# Fitting a minibinder to an AMP-binding protein

How can a small protein cover exposed hydrophobic side chains while also satisfying the backbone hydrogen-bonding groups beside them? That is the problem posed by this site on an AMP-binding protein from Cupriavidus necator, where aromatic residues, strand edges and charged groups lie close together. Every structure and effect described here is a prediction, and none rests on a binding measurement.

Target sequence: MPRLTRHYAHWPAGVPHTLEADDSHLFLHLEQTAAAMPDKPAVDYYGRLTTFRQVHAEALALAGYLQQRLDVRRGDRVLLMMQNCPQFFMAFYAVLRCDAAVVAMNPMSTSEEIAYYAADSGARVLITTQDMLARVQGLLDEGRLSGCVVGAAGDFAGTPEQVPYLDIPDFVRAPRAIPERAGVHDFAAALAAGIAPGPMRARGAILPWSAIRRAPPAGPRAPC

Starting binder: GFEEKLEKAADIVDELEAEYPDGIRVWLIIIELDGEYTFILKVEDADGRTMLVYVDGDIIYLN

Modelled complex:
């Protein structure tokens, strides 16, 4: 076992003394990238490119929607259950932009597991895709979730007509089947609503672990 | 608290280093709101594959 596993407040002087010194937040890094390289592809999903400008703008719109239509507040937790797709990244950053925390769910989670993690985390909002909605519907009906945002993976993918040379999975090719009912919010409609989020208050830092991993103990370290 | 989450992060990194003998690159991502901390480890393996590990949660894979 490394000798460096406990009481990290005594780390070497190279460890930052305050988080404000870096003022780096993961959403702000997305924002900086979109400003510097707006037209650069961030995601290639079955032949459809989504740029950094698009990811940033859509994450903002989703964040605004979560706050104003789903009452997501600072300090809340939001369940995120979907396979890797462009909507995953947009939702991940949107939740962070709300000053909320992501509770990542295994896409294979059962209704019972979803209910457990919602109760355990206090989360009442779930972001998912239409292929998983059947497992969520009962939780909405019972009031165990107050709402869910449901995406169709194909909304951000190439179509079989556009990319006939690609083997597009069935869940991506599936036609849109997002019902219009209480508690179910269409991901694409949420983006299109154009609702701006309120100001961020969370602060952050991104630190190379090599800068945190210390040399063997030599004496008192600078306070963190 | 901050120190407890850092200790948990270090334990996770030790386990990941043992699981990936070809080496990993790791960053600690810290998000703070009103004195509460969320720690996320960004981990890149030798092949350049990236994942995010919530210190108190599940792994999120990124490419």
């Amino acid at each position: 076992m490394p000798r460096l596993t406990r009481h990290y407040a005594h780390w070497p002087a190279g460890v930052p003394h305050t988080l404000e010194a870096d003022d780096s937040h993961l959403f702000l890094h997305l924002e900086q990238t979109a400003a510097a390289m707006p037209d650069k592809p961030a995601v290639d999903y079955y032949g459809r490119l989504t740029t950094f400008r698009q990811v940033h703008a859509e994450a903002l719109a989703l964040a605004g929607y979560l706050q104003q239509r789903l009452d997501v507040r600072r300090g809340d937790r939001v369940l995120l259950m979907m396979q890797n797709c462009p909507q995953f990244f947009m939702a991940f950053y949107a939740v962070l932009r709300c000053d909320a925390a992501v509770v990542a769910m295994n896409p294979m989670s059962t209704s019972e597991e979803i209910a457990y993690y919602a109760a355990d985390s206090g989360a009442r909002v779930l972001i998912t895709t239409q292929d998983m909605l059947a497992r969520v519907q009962g939780l909405l009906d019972e009031g165990r979730l107050s709402g869910c945002v449901v995406g169709a993976a194909g909304d951000f993918a190439g179509t079989p007509e556009q990319v006939p040379y690609l083997d597009i999975p069935d869940f991506v090719r599936a036609p849109r089947a997002i019902p219009e009912r209480a508690g179910v919010h269409d991901f694409a409609a949420a983006l299109a609503a154009g609702i701006a989020p309120g100001p961020m208050r969370a602060r952050g830092a991104i630190l190379p672990w090599s800068a945190i991993r210390r040399a063997p103990p030599a004496g008192p370290r600078a306070p963190c | 608290g901050f120190e407890e989450k850092l200790e948990k992060a270090a334990d996770i990194v030790d386990e990941l280093e043992a699981e990936y003998p070809d080496g990993i690159r790791v960053w600690l991502i810290i998000i703070e709101l009103d004195g509460e901390y969320t720690f996320i480890l960004k981990v890149e393996d030798a092949d350049g594959r990236t994942m995010l590990v919530y210190v108190d949660g599940d792994i999120i894979y990124l490419n």

The 63-residue binder uses a helix, three strands and their loops. Its first strand pairs with the target's backbone from Arg203 to Trp209. Mutations always refer to the binder. Each variant is built from and compared with the reference, the best design so far.

## Leu6Trp and Leu41Tyr

What happens with aromatic side chains in the helix and second strand?

Result: The variant ranks far worse. In the reference, both leucines lie against the target's Trp209, and Leu6 also meets target Trp11. The variant has no reliable placement on the target. Crowding around Trp209 is plausible, but neither mutation can be singled out.

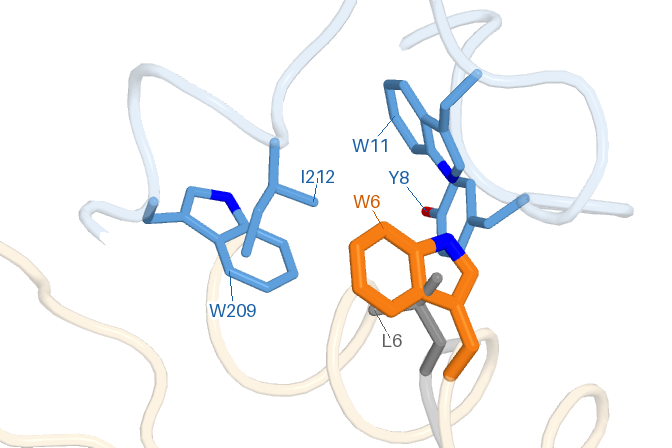
Leu6Trp overlaid on the reference pose near target Trp11 and Trp209, with the old side chain gray, the new one orange and target residues blue. Dashes in these pictures mark polar contacts in a single prediction; the description keeps to bonds found in a majority of the models.

## Leu62Lys

How does a lysine fare in the binder's terminal loop?

Result: It is predicted to boost binding, and this variant becomes the reference. Leu62 rested on target Phe89, whereas Lys62 only grazes target Asn84. Binder Tyr61 now meets the target's Asn84, Phe88 and Phe89, while binder Ile60 loses its packing against target Ala104. The benefit may come from this loop rearrangement more than from any lysine contact.

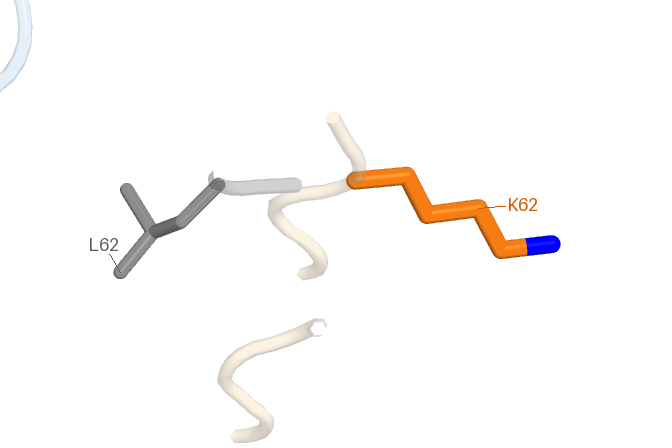
Leu62Lys, with the old binder overlaid on the new pose and no target residue near enough to draw.

## Tyr61Arg

What does arginine do one position earlier?

Result: The variant ranks worse and is dropped. Tyr61 hydrogen-bonds to target Asn84 and lies against target Phe88 and Phe89, but Arg61 makes no lasting contact. Losing a ring suited to this aromatic patch probably outweighs a new hydrogen bond from binder Tyr54 to the backbone of target Val102.

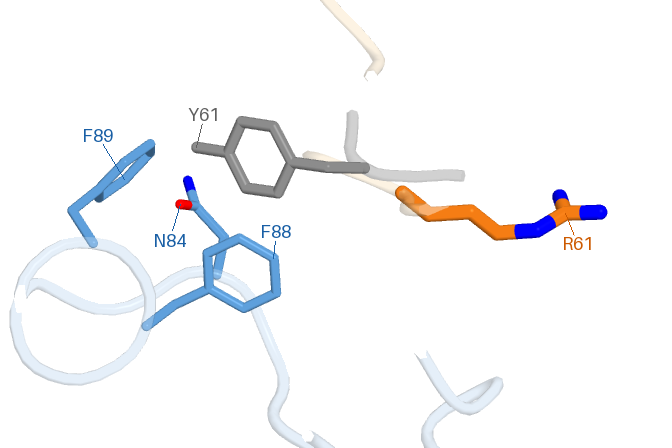
Tyr61Arg with target Asn84, Phe88 and Phe89.

## Phe39Leu and Tyr54Pro

What follows from replacing aromatics in the second and third strands?

Result: The pair ranks better and enters the reference. Position 39 has no persistent target contact before or after. Tyr54 touched target Val102, while Pro54 meets Phe92, Val102 and Ala104.

The binder also shifts. Its Ile40 gains target Leu96, and its Leu52 gains target Leu26 and Phe89. Binder Leu33 loses target Asp99, and binder Tyr61 loses target Asn84 and Phe88. Compact proline may let the sheet settle onto the hydrophobic surface, although the two mutations are not tested separately.

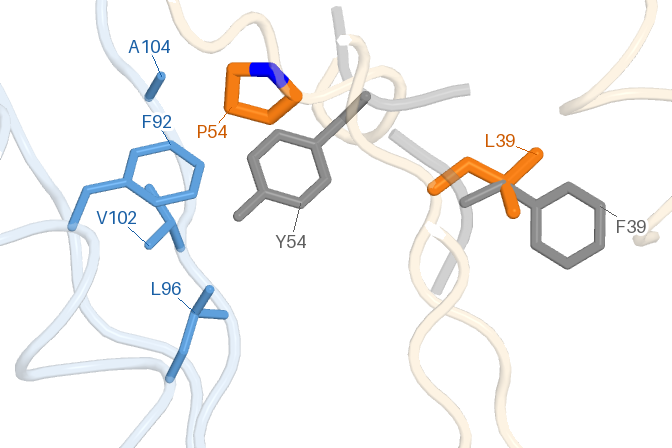
Tyr54Pro and Phe39Leu with target Phe92, Leu96, Val102 and Ala104.

## Glu3Lys and Ile60Met

How does a charge reversal in the helix combine with a more flexible loop side chain?

Result: The variant ranks about the same, so the reference stays. Position 3 touches target His10 with either charge. Met60 brushes target Ala104, as Ile60 did, and also Met105. The pose moves and binder Phe2 reaches target His7, with no net predicted benefit.

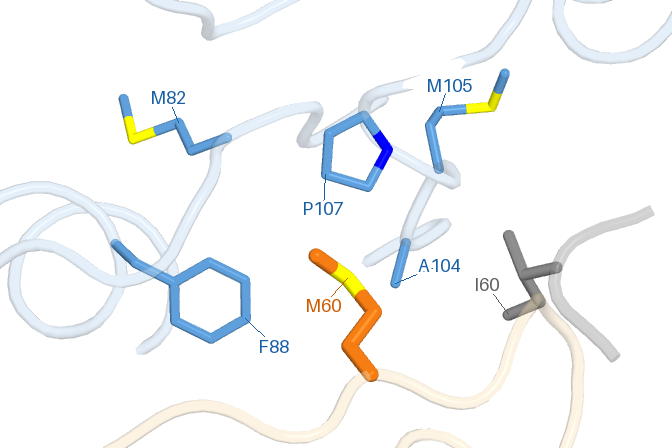
Ile60Met near target Ala104 and Met105, with the old binder overlaid on the new pose.

## Leu28Ile and Leu52Phe

What if two strand leucines change shape?

Result: Together they are predicted to diminish binding greatly, and no convincing complex emerges. Leu28 pairs its backbone with target Leu207 and packs against target Trp209 and Ile212. Leu52 sits among the target's Leu26, Phe89, Phe92 and Tyr93. Branching nearer the backbone at 28, or a bulky ring at 52, could spoil these fits. Both leucines stay.

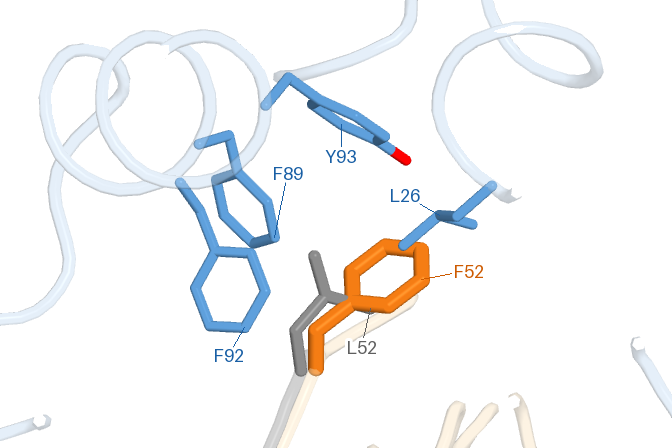
Leu52Phe overlaid on the reference pose among target Leu26, Phe89, Phe92 and Tyr93.

## Leu33Trp

How does tryptophan fare at the end of the first strand?

Result: It ranks far worse and is discarded. Leu33 nestles against the target's Arg74, Arg201 and Ala202, where the arginines' carbon chains can offer nonpolar contact. With Trp33 the binder's position becomes uncertain, perhaps because the indole is too large for this space.

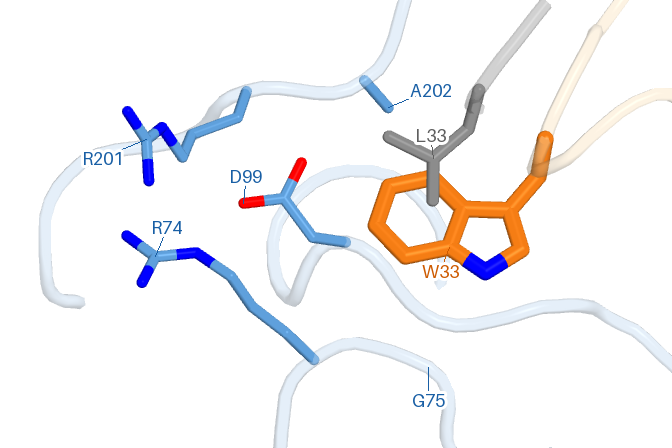
Leu33Trp with target Arg74, Arg201 and Ala202.

## Glu32Tyr

What happens when the neighbouring acid becomes aromatic?

Result: Tyrosine is predicted to diminish binding sharply, so glutamate stays. Glu32 holds target Arg203 through both a backbone hydrogen bond and a salt bridge. Tyrosine could in principle keep the first, but it lacks the charge for the second. That loss, or its bulk, may explain why the variant finds no dependable pose.

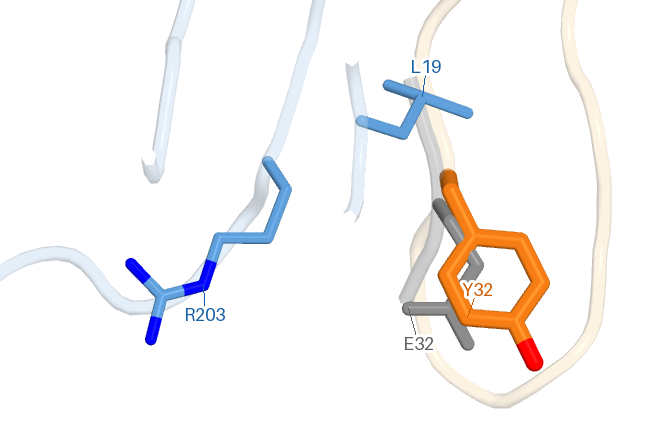
Glu32Tyr with target Leu19 and Arg203.

## Leu33Ile and Lys62Arg

What do two conservative substitutions do?

Result: The variant ranks far worse and is set aside. Ile33 keeps target Arg74 and Ala202 but trades Arg201 for Asp99. Arg62 skims target Asn84, where Lys62 skimmed Asn106, and binder Asp34 gains a salt bridge to target Arg74. These modest changes do not explain so large a drop.

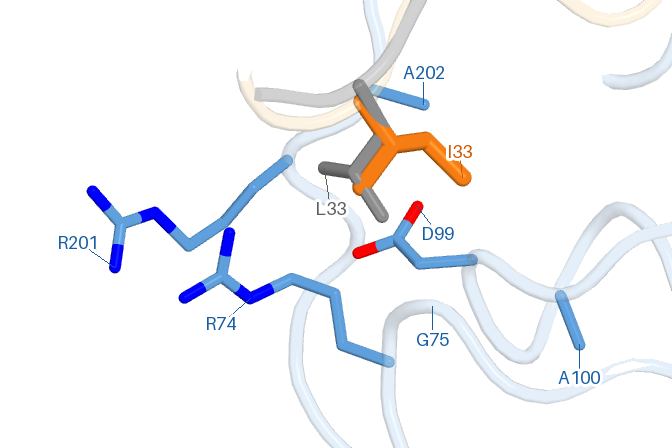
Leu33Ile with target Arg74, Asp99, Arg201 and Ala202.

## Ala9Leu and Ile40Leu

How do leucines fare at these helix and second-strand positions?

Result: The pair ranks far worse, lacks a credible pose and is not kept. Ala9 puts only a methyl group against target Trp209, while Ile40 covers target Phe92 and Leu96. Added bulk at 9 or altered branching at 40 could be responsible.

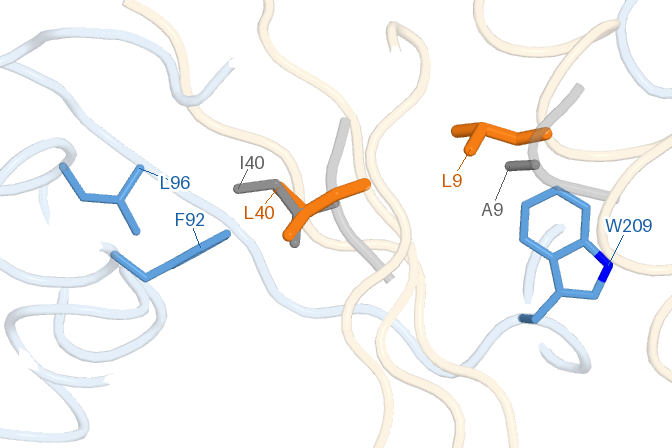
Ile40Leu and Ala9Leu with target Phe92, Leu96 and Trp209.

## Arg49Leu

What if a charged third-strand residue turns hydrophobic?

Result: The mutation is predicted to diminish binding severely and is rejected. Arg49 has no consistent target contact, yet Leu49 leaves the complex poorly defined. The contacts offer no explanation, though arginine might support the binder's own fold.

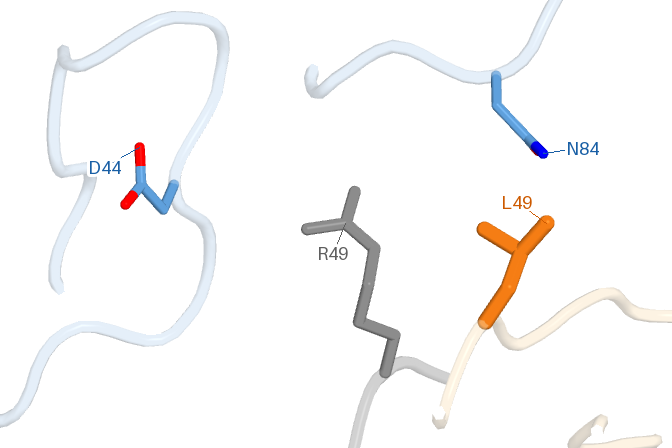
Arg49Leu with target Asp44 and Asn84.

## Leu33Trp and Ile40Leu

How do these two mutations behave together?

Result: This variant ranks far worse, and the reference is unchanged. No trustworthy pose preserves Leu33's contacts near target Arg74 or Ile40's with target Phe92 and Leu96. Leu33Trp alone already causes a large drop, so Ile40Leu's own effect remains unknown.

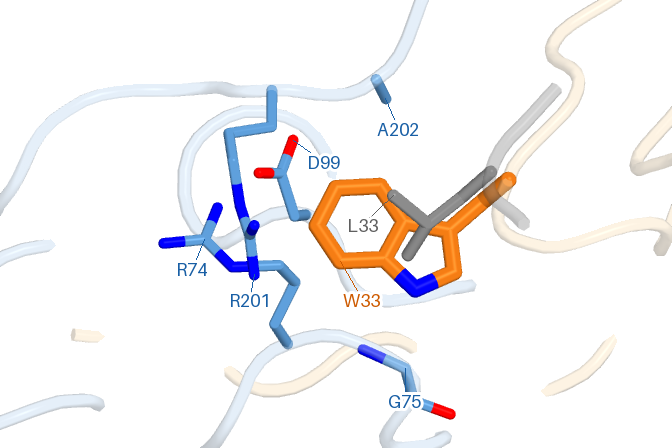
Leu33Trp overlaid on the reference pose beside target Arg74, Arg201 and Ala202.

## Ile29Val and Asp58Glu

What comes of shortening a strand side chain and lengthening a loop acid?

Result: The pair is predicted to boost binding and gives the new reference. Val29 keeps Ile29's contacts with target Leu26 and Ile206. Asp58 touched only target Tyr117. Glu58 retains that contact, pairs its backbone with target Ala104, and both packs against target Asn106 and hydrogen-bonds to its backbone.

This extra anchoring may outweigh repulsion from the target's nearby Glu113, but neither mutation is tested alone.

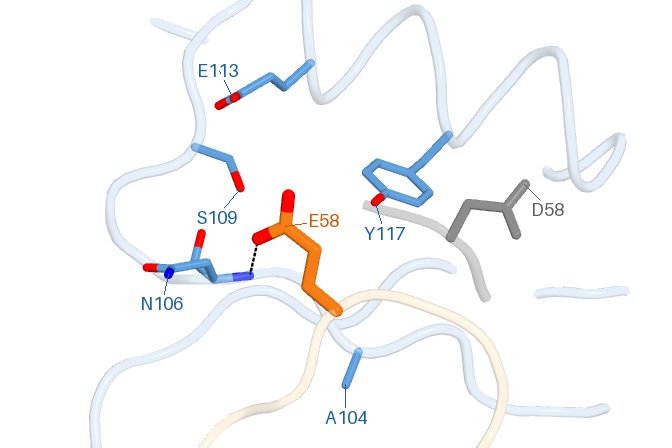
Asp58Glu near target Ala104, Asn106, Glu113 and Tyr117, with the old binder overlaid on the new pose.

## Ala9Ile

What does a branched side chain do at this helix position?

Result: Isoleucine ranks far worse, so alanine stays. Ala9 fits against target Trp209, whereas the Ile9 variant has no secure placement. This single mutation suggests there is little spare room, consistent with the earlier variant containing Leu9. Isoleucine's weaker helix preference may contribute too.

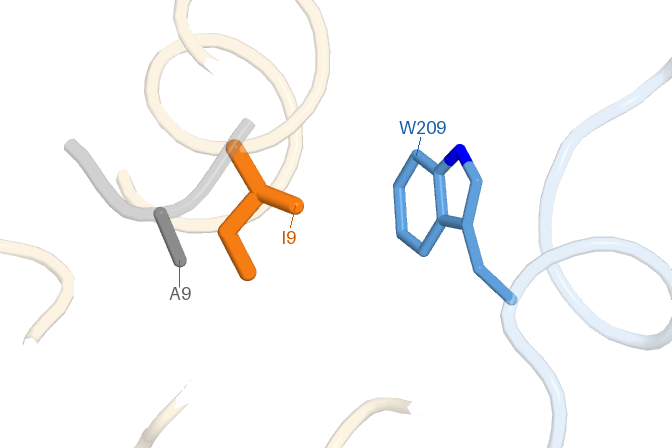
Ala9Ile with target Trp209.

## Glu7Trp and Ala9His

What is the effect of two ring-bearing residues in the helix?

Result: They are predicted to diminish binding greatly and are not carried forward. Glu7 has no regular target contact, Ala9 touches target Trp209, and the variant cannot be positioned with confidence. Histidine fits the pattern of larger residues faring poorly at 9, though Trp7 may share the responsibility.

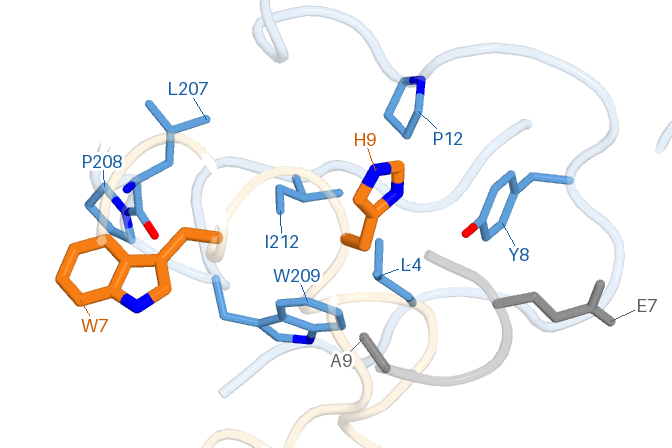
Glu7Trp and Ala9His overlaid on the reference pose near target Tyr8, Pro12 and Trp209.

## The resulting design

The best design carries Ile29Val, Phe39Leu, Tyr54Pro, Asp58Glu and Leu62Lys. It ranks far better than the start, and its interface is predicted with confidence.

Final binder: GFEEKLEKAADIVDELEAEYPDGIRVWLVIIELDGEYTLILKVEDADGRTMLVPVDGEIIYKN

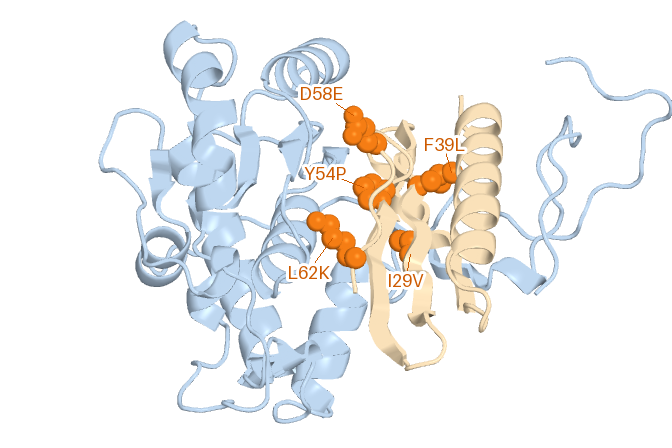
The final complex, with the target pale blue, the binder pale orange and side chains that differ from the start as orange spheres.

## What this target wants from a binder

The predictions favor a paired strand flanked by closely fitted hydrophobic side chains. Binder Val26, Leu28, Ile30 and Glu32 make backbone hydrogen bonds to the target's Trp209, Leu207, Ala205 and Arg203, respectively. Target Trp209 is enclosed by aliphatic binder residues at 6, 9, 10, 13, 26, 28 and 41, with small alanine favored at 9.

Binder Ile40, Leu52 and Pro54 supply nonpolar cover around target Phe92. Near the target's arginines, glutamate is favored at 32 and leucine at 33, although the Glu32 salt bridge is not seen in the final model. Binder Asp56 pairs with target Arg77, and Glu58 hydrogen-bonds to the target's backbone at Ala104 and Asn106.

The predictions argue against larger residues at 9, tyrosine at 32, tryptophan at 33, leucine at 49 and, in the pose where it is tried, arginine at 61. Added bulk at 6, 41 and 52 is suspect, but is tested only in pairs. Overall, the models favor a snug fit and satisfied backbone groups over simply adding hydrophobic surface.